Target, a cytoplasmic protein (possibly a single domain of it): MKKILLVAFQGQPMCFIHVLLNGLELKTAGHECKIIIEGEATTLIPEIIKESHFLHGLYNQVKEAGLIEGVCKACSMKMQVFEQIEKTGLPLLDDMSGHPGMVKYIEKGFEIVNF

Starting design, an antibody Fv: VH: QVQLVQSGAEVKKPGASVKVSCKASGYTSSFQSINWVRQAPGQGLEWMGEILLRYDFKYYDEKFQGRVTMTRDTSISTAYMELSRLRSDDTAVYYCARSFILENKGLDYWGQGTTVTVSS VL: DIQMTQSPSFLSASVGDRVTITCRASQSVSNNLAWYQQKPEKAPKRLIYKASTLSSGVPSRFSGSGSGTEFTLTISSLQPEDFATYYCQQRNDLPITFGQGTKLEIK

Here is the predicted structure of the unmutated complex.
Amino acid sequence: MKKILLVAFQGQPMCFIHVLLNGLELKTAGHECKIIIEGEATTLIPEIIKESHFLHGLYNQVKEAGLIEGVCKACSMKMQVFEQIEKTGLPLLDDMSGHPGMVKYIEKGFEIVNF
Amino acid sequence: QVQLVQSGAEVKKPGASVKVSCKASGYTSSFQSINWVRQAPGQGLEWMGEILLRYDFKYYDEKFQGRVTMTRDTSISTAYMELSRLRSDDTAVYYCARSFILENKGLDYWGQGTTVTVSS
Amino acid sequence: DIQMTQSPSFLSASVGDRVTITCRASQSVSNNLAWYQQKPEKAPKRLIYKASTLSSGVPSRFSGSGSGTEFTLTISSLQPEDFATYYCQQRNDLPITFGQGTKLEIK
Repeated sequence: MKKILLVAFQGQPMCFIHVLLNGLELKTAGHECKIIIEGEATTLIPEIIKESHFLHGLYNQVKEAGLIEGVCKACSMKMQVFEQIEKTGLPLLDDMSGHPGMVKYIEKGFEIVNF
Repeated sequence: QVQLVQSGAEVKKPGASVKVSCKASGYTSSFQSINWVRQAPGQGLEWMGEILLRYDFKYYDEKFQGRVTMTRDTSISTAYMELSRLRSDDTAVYYCARSFILENKGLDYWGQGTTVTVSS
Repeated sequence: DIQMTQSPSFLSASVGDRVTITCRASQSVSNNLAWYQQKPEKAPKRLIYKASTLSSGVPSRFSGSGSGTEFTLTISSLQPEDFATYYCQQRNDLPITFGQGTKLEIK
């Protein structure tokens, strides 16, 4: 069993789909997976939660599987989507000067994969 | 060996619906998607949309939004395409074709095609 | 939507000829382009993907080149079995779009 932290940075939906599918695949294979949403990828959340978005179903599968660790607070403010993300109830991560810190995951044995 | 086998030819009246099946056999993958492509007589290829077999992802071309429904039954590795409110210009051969959603390698295996004829 | 335009729409050639078919995208598709061959009453067959990678089992006389908005399919020495319709297809963006086709006939 591996522990994998997937970090999504890019704002293109077709880049983000890699994160969603790999997350589900890791869980199906019996590994522990957590997903952190940072940078430009934060801008995807207000759109992807809409039922009309083509990734909506896949995103909900990932969310219902409990894979979403949280969203970078500082990044969401910089990208001007903070209030929209706050309304989702997703955890806003800020333990490293407003950003999610990586050290705690490394110390828990997570391998970090950036997208 | 990967193989896509489609359901048989259909003759329909205008206003009806048609549901075409596509059974995938051989190697299966979490990232395998089934694309639906149609071809009217004497015309080119027209993409209709795609659906993942394992996960909840589908995308419809805007031209078919509201008339097409793509579904799957993962237990029998089968995808379905249903087109409603048929009109005569929906007469075509309907193909299913495989791709991998994370790879840009095109459509590597194609079903044999299903002829749908819409006439009064 | 990215529009794909093939040139020519129709081509007449002799066995042994070198044939070039071009495909132009309305905006960049990087190298995310595939070529298909379709014979009458048959499903299309993938020849080339990622602009230039030859599919398994496809004869080496077929080659693809290009990136961005301009792509070519070349048949270096035309064989009798190569008379067919050829399509380009992009998947840089959804929806997937095809070129209108190039019908290659024997002269």

Binder residues carry the prefix H: (heavy chain) or L: (light chain) and are numbered sequentially along each chain, not by an antibody scheme. Target residues have no prefix. All structures and binding outcomes here are a model's predictions, and none comes from an experiment.

The site is mostly helical and spans two stretches of the target. On the first, H:S30 and H:Y55 hydrogen-bond to E25, while H:F31, H:L52, H:Y55 and H:L102 gather around L21. On the second, H:D56 forms backbone hydrogen bonds with L58 and Q61, and H:F57 and H:Y59 rest against F54.

## Candidate 1: H:31

The mutation is F to M at position H:31, in CDR-H1, and predicted binding is improved. Methionine lies against L21 and E25, as phenylalanine does. Nearby, H:Y55 gains packing against E25 and H:L52 loses it against L21. The flexible side chain may fit this spot better than a rigid ring. This becomes the working design.

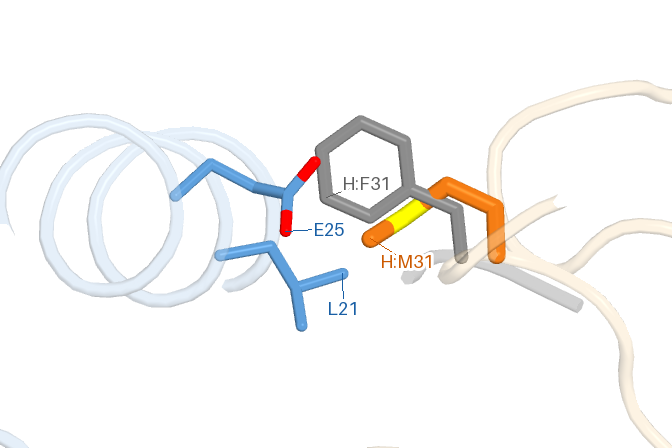
F to M at H:31 beside L21 and E25, with the old side chain gray, the new one orange and target residues blue. Only one of the repeated predictions is pictured each time, with dashes for its possible hydrogen bonds; the text counts only contacts that most of the models share.

## Candidate 2: H:56

D to R at position H:56, in CDR-H2, is predicted to be beneficial. Arginine keeps the packing against G57 and Q61 and the backbone hydrogen bonds to L58 and Q61, and adds a salt bridge to E64. Replacing a negative charge with a long, positive side chain near this glutamate likely explains the gain. The mutation is carried forward.

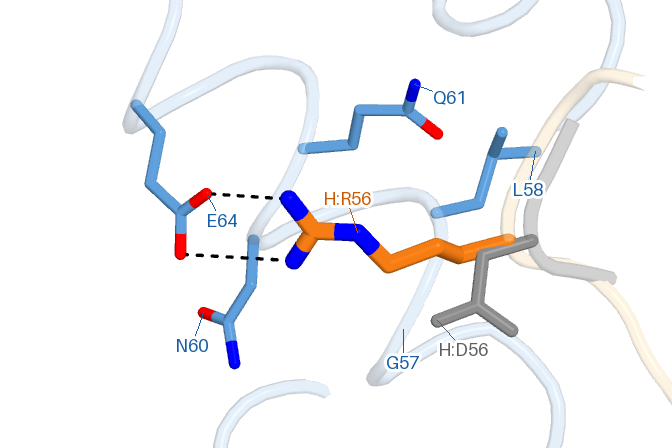
D to R at H:56, with G57, L58, N60, Q61 and E64.

## Candidate 3: H:56

With R to L at position H:56, predicted binding is reduced. Leucine preserves the backbone bonds and the packing against G57 and Q61, but has no charge to offer E64, the probable cause of the drop. H:Y55 also loses a contact it has with Q61 in the working design. Arginine stays.

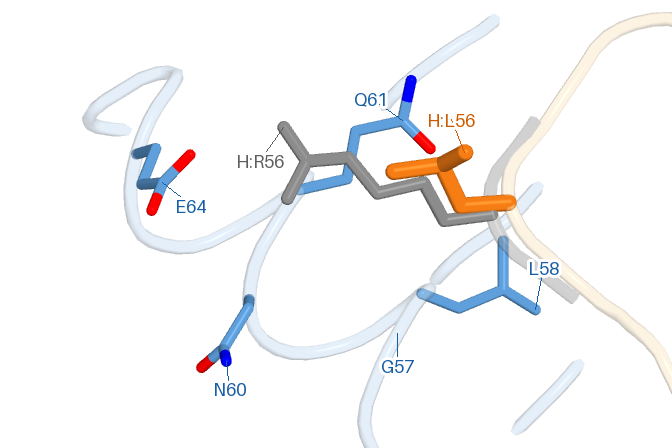
R to L at H:56, near G57, Q61 and E64.

## Candidate 4: H:56

R to K at position H:56 is predicted to be deleterious and is set aside. Lysine retains the positive charge, packing and backbone bonds, yet the E64 salt bridge disappears. Charge alone seems insufficient: the pairing may need arginine's longer reach and broad guanidinium group.

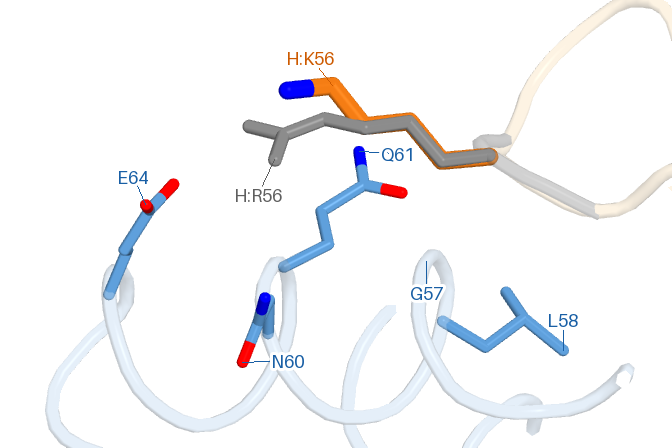
R to K at H:56, near G57, Q61 and E64.

## Candidate 5: H:102

Changing L to Y at position H:102, in CDR-H3, reduces predicted binding. Tyrosine covers H18 and L21 as leucine does, and adds hydrogen bonds to N22 and the H18 backbone, while H:I101 comes against L21. These added contacts do not explain the loss, though the larger, more polar ring may be costly to bury. Leucine is retained.

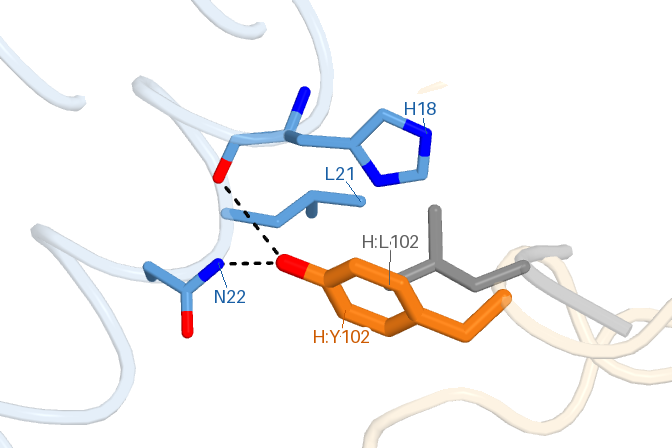
L to Y at H:102, with H18, L21 and N22.

## Candidate 6: H:55

Y to Q at position H:55, in CDR-H2, is predicted to be strongly deleterious. Tyrosine lies across L21, L24, E25 and Q61 and hydrogen-bonds to E25. Glutamine engages only Q61, by packing and a hydrogen bond. H:S30 also loses its bond to E25, and new contact between H:I101 and L21 apparently cannot compensate. The working design keeps tyrosine.

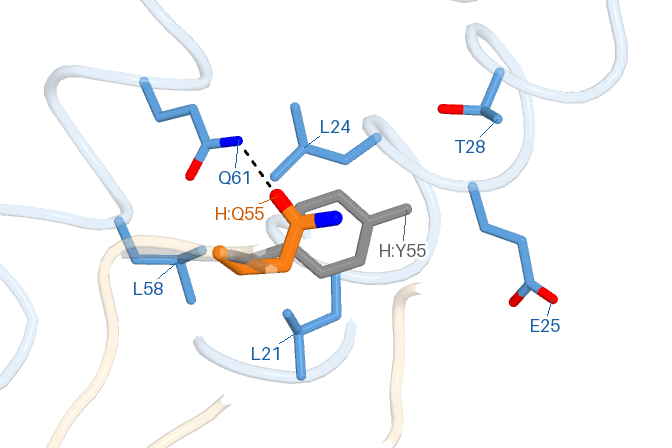
Y to Q at H:55, among L21, L24, E25 and Q61.

## Candidate 7: H:55

For Y to V at position H:55, predicted binding is greatly reduced, and the mutation is dropped. Valine touches L24, L58 and Q61 but reaches neither L21 nor E25. Since the H:S30 bond survives here, the likely common cause in both replacements is losing tyrosine's own span to L21 and E25, hydrogen bond included.

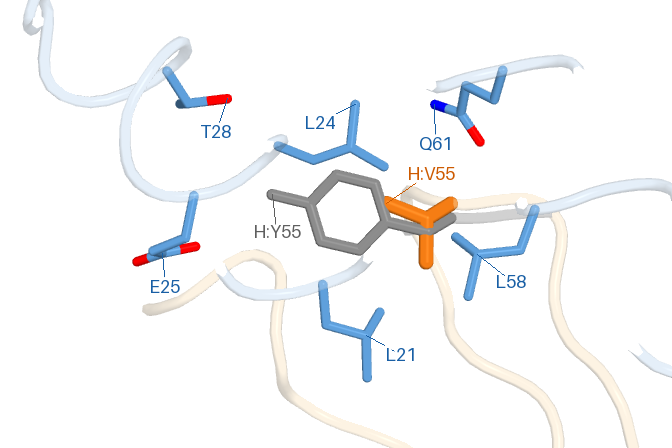
Y to V at H:55, among L21, L24, E25, L58 and Q61.

## Candidate 8: H:102

L to V at position H:102 reduces predicted binding. Valine still meets H18 and L21, and H:I101 again contacts L21, but H:Y55 no longer packs against E25. With both a smaller and a larger residue faring worse, leucine's size and shape appear to suit this patch, and it stays.

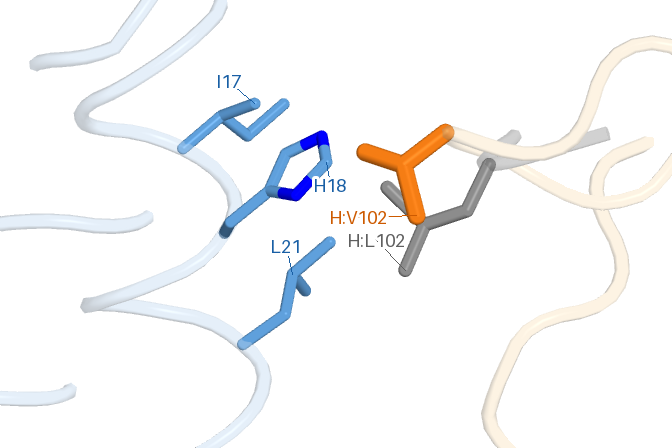
L to V at H:102, with I17, H18 and L21.

## Candidate 9: L:95

P to E at position L:95, in CDR-L3, improves predicted binding. Neither residue makes lasting contact with the target. However, neighboring L:L94 now settles against M14 and F54, and H:F57 reaches L58, while H:Y55 gives up L21. The effect looks indirect: removing proline's backbone constraint may let the loop present L:L94 to a hydrophobic patch. The mutation joins the working design.

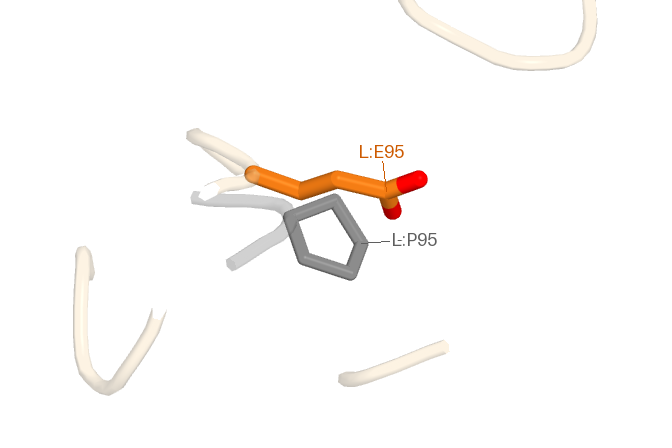
P to E at L:95, with no target residue near enough to draw.

## Candidate 10: H:56

R to L at position H:56, now alongside L:E95, is again predicted to be deleterious. The E64 salt bridge is the only contact lost this time, which strengthens the case that it underlies arginine's advantage. The working design stands.

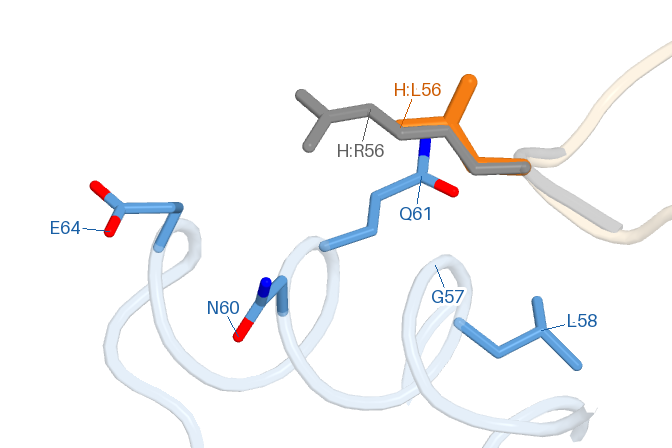
R to L at H:56, beside G57, L58, Q61 and E64.

## Candidate 11: L:93

With D to W at position L:93, in CDR-L3, predicted binding is essentially unchanged. Aspartate only grazes M14, whereas tryptophan lies against both M14 and F54. The contacts do not show why this extra hydrophobic coverage brings no clear gain. The mutation is not kept.

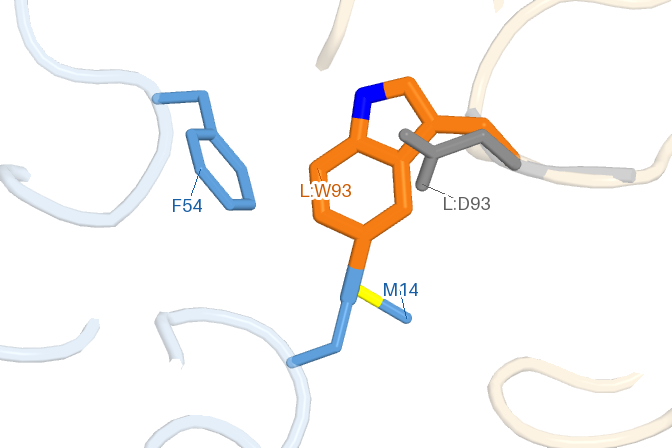
D to W at L:93, with M14 and F54.

## Candidate 12: H:31

M to R at position H:31 is predicted to be deleterious. Arginine trades methionine's packing against L21 and E25 for a hydrogen bond to N22 and a salt bridge to E25, and H:Y55 loses its hydrogen bond to E25. The new charge may compete for a glutamate that is already engaged, while leaving L21 less covered. Methionine remains.

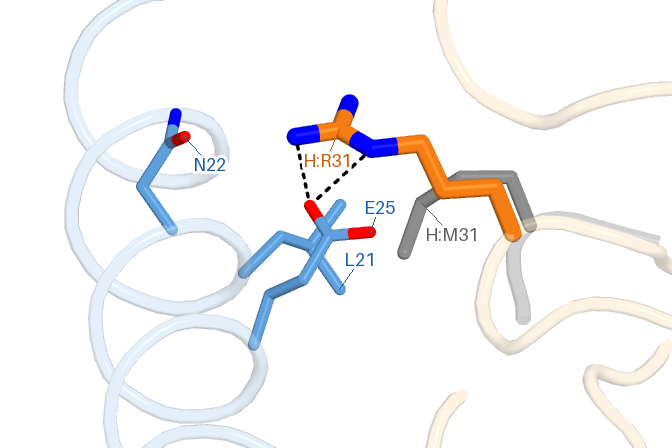
M to R at H:31, with L21, N22 and E25.

## Candidate 13: H:56

Mutating R to Y at position H:56 reduces predicted binding. Tyrosine maintains the backbone bonds and the contacts with G57 and Q61, but its hydroxyl supplies no replacement for the link to E64. The candidate is set aside.

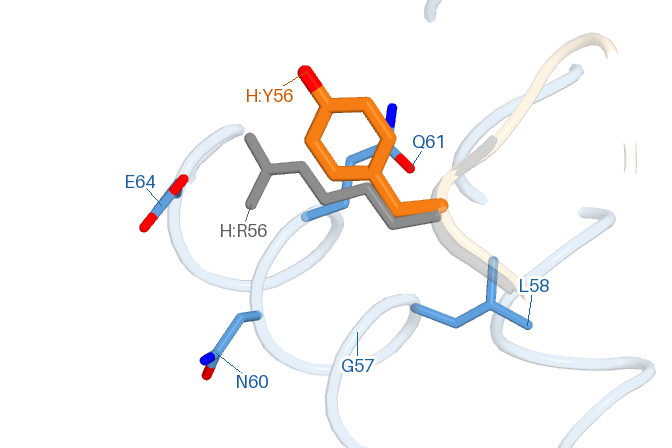
R to Y at H:56, near G57, Q61 and E64.

## Candidate 14: H:56

R to T at position H:56 is predicted to be deleterious and is not adopted. Threonine holds the packing and backbone bonds and adds a hydrogen bond to Q61. That neutral bond seems worth less than the lost salt bridge.

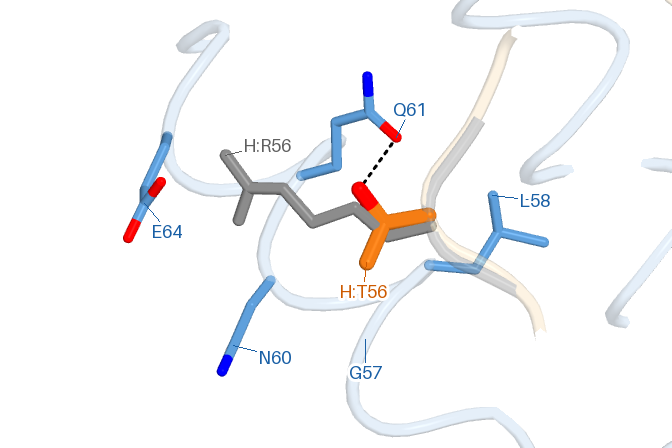
R to T at H:56, beside L58, Q61 and E64.

## Candidate 15: H:56

After R to F at position H:56, predicted binding is reduced. The contacts with G57, L58 and Q61 persist, but E64 loses its partner. As with tyrosine, aromatic bulk appears to be no substitute for the ion pair, and arginine stays.

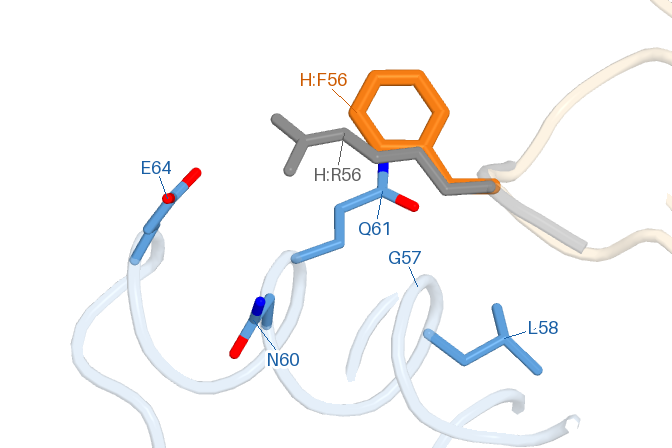
R to F at H:56, near G57, Q61 and E64.

## Candidate 16: L:93

D to N at position L:93 is predicted to be about neutral. Asparagine removes the negative charge and, like aspartate, only brushes M14. Together with the tryptophan result, this suggests a tolerant position at the rim of the site. Aspartate is retained.

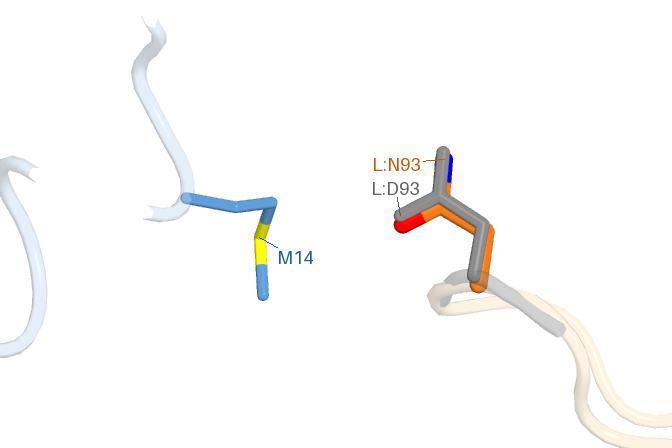
D to N at L:93, beside M14.

## The final design

The best design overall is: VH: QVQLVQSGAEVKKPGASVKVSCKASGYTSSMQSINWVRQAPGQGLEWMGEILLRYRFKYYDEKFQGRVTMTRDTSISTAYMELSRLRSDDTAVYYCARSFILENKGLDYWGQGTTVTVSS VL: DIQMTQSPSFLSASVGDRVTITCRASQSVSNNLAWYQQKPEKAPKRLIYKASTLSSGVPSRFSGSGSGTEFTLTISSLQPEDFATYYCQQRNDLEITFGQGTKLEIK

It carries F to M at H:31, D to R at H:56 and P to E at L:95. Predicted binding is greatly improved over the start, and the interface is modelled with confidence.

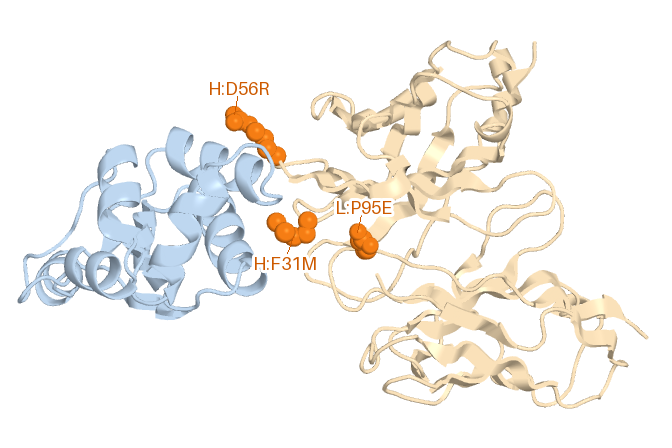
The final complex, with the target pale blue, the binder pale orange and the side chains that differ from the start as orange spheres.

## What the target wants

The predictions favor an interface centered on CDR-H2. At H:55 they favor tyrosine, which spans L24 and Q61 and hydrogen-bonds to E25. At H:56 they favor arginine: every residue tried there makes the backbone bonds, but only arginine pairs with E64.

Around L21, medium-sized hydrophobic side chains fare best, with methionine at H:31 and leucine at H:102. H:S30 gives E25 another hydrogen bond, and H:F57, H:Y59 and L:L94 cover the hydrophobic patch around F54, though none of these four is tested by mutation. Glutamate is preferred to proline at L:95, perhaps because it frees the loop, while L:93 accepts both replacements tried without clear benefit.

Above all, the predictions argue against shortening H:55. They also disfavor replacing H:R56, even with lysine, resizing H:L102, and trading packing at H:31 for a charge that may disturb the bonds to E25.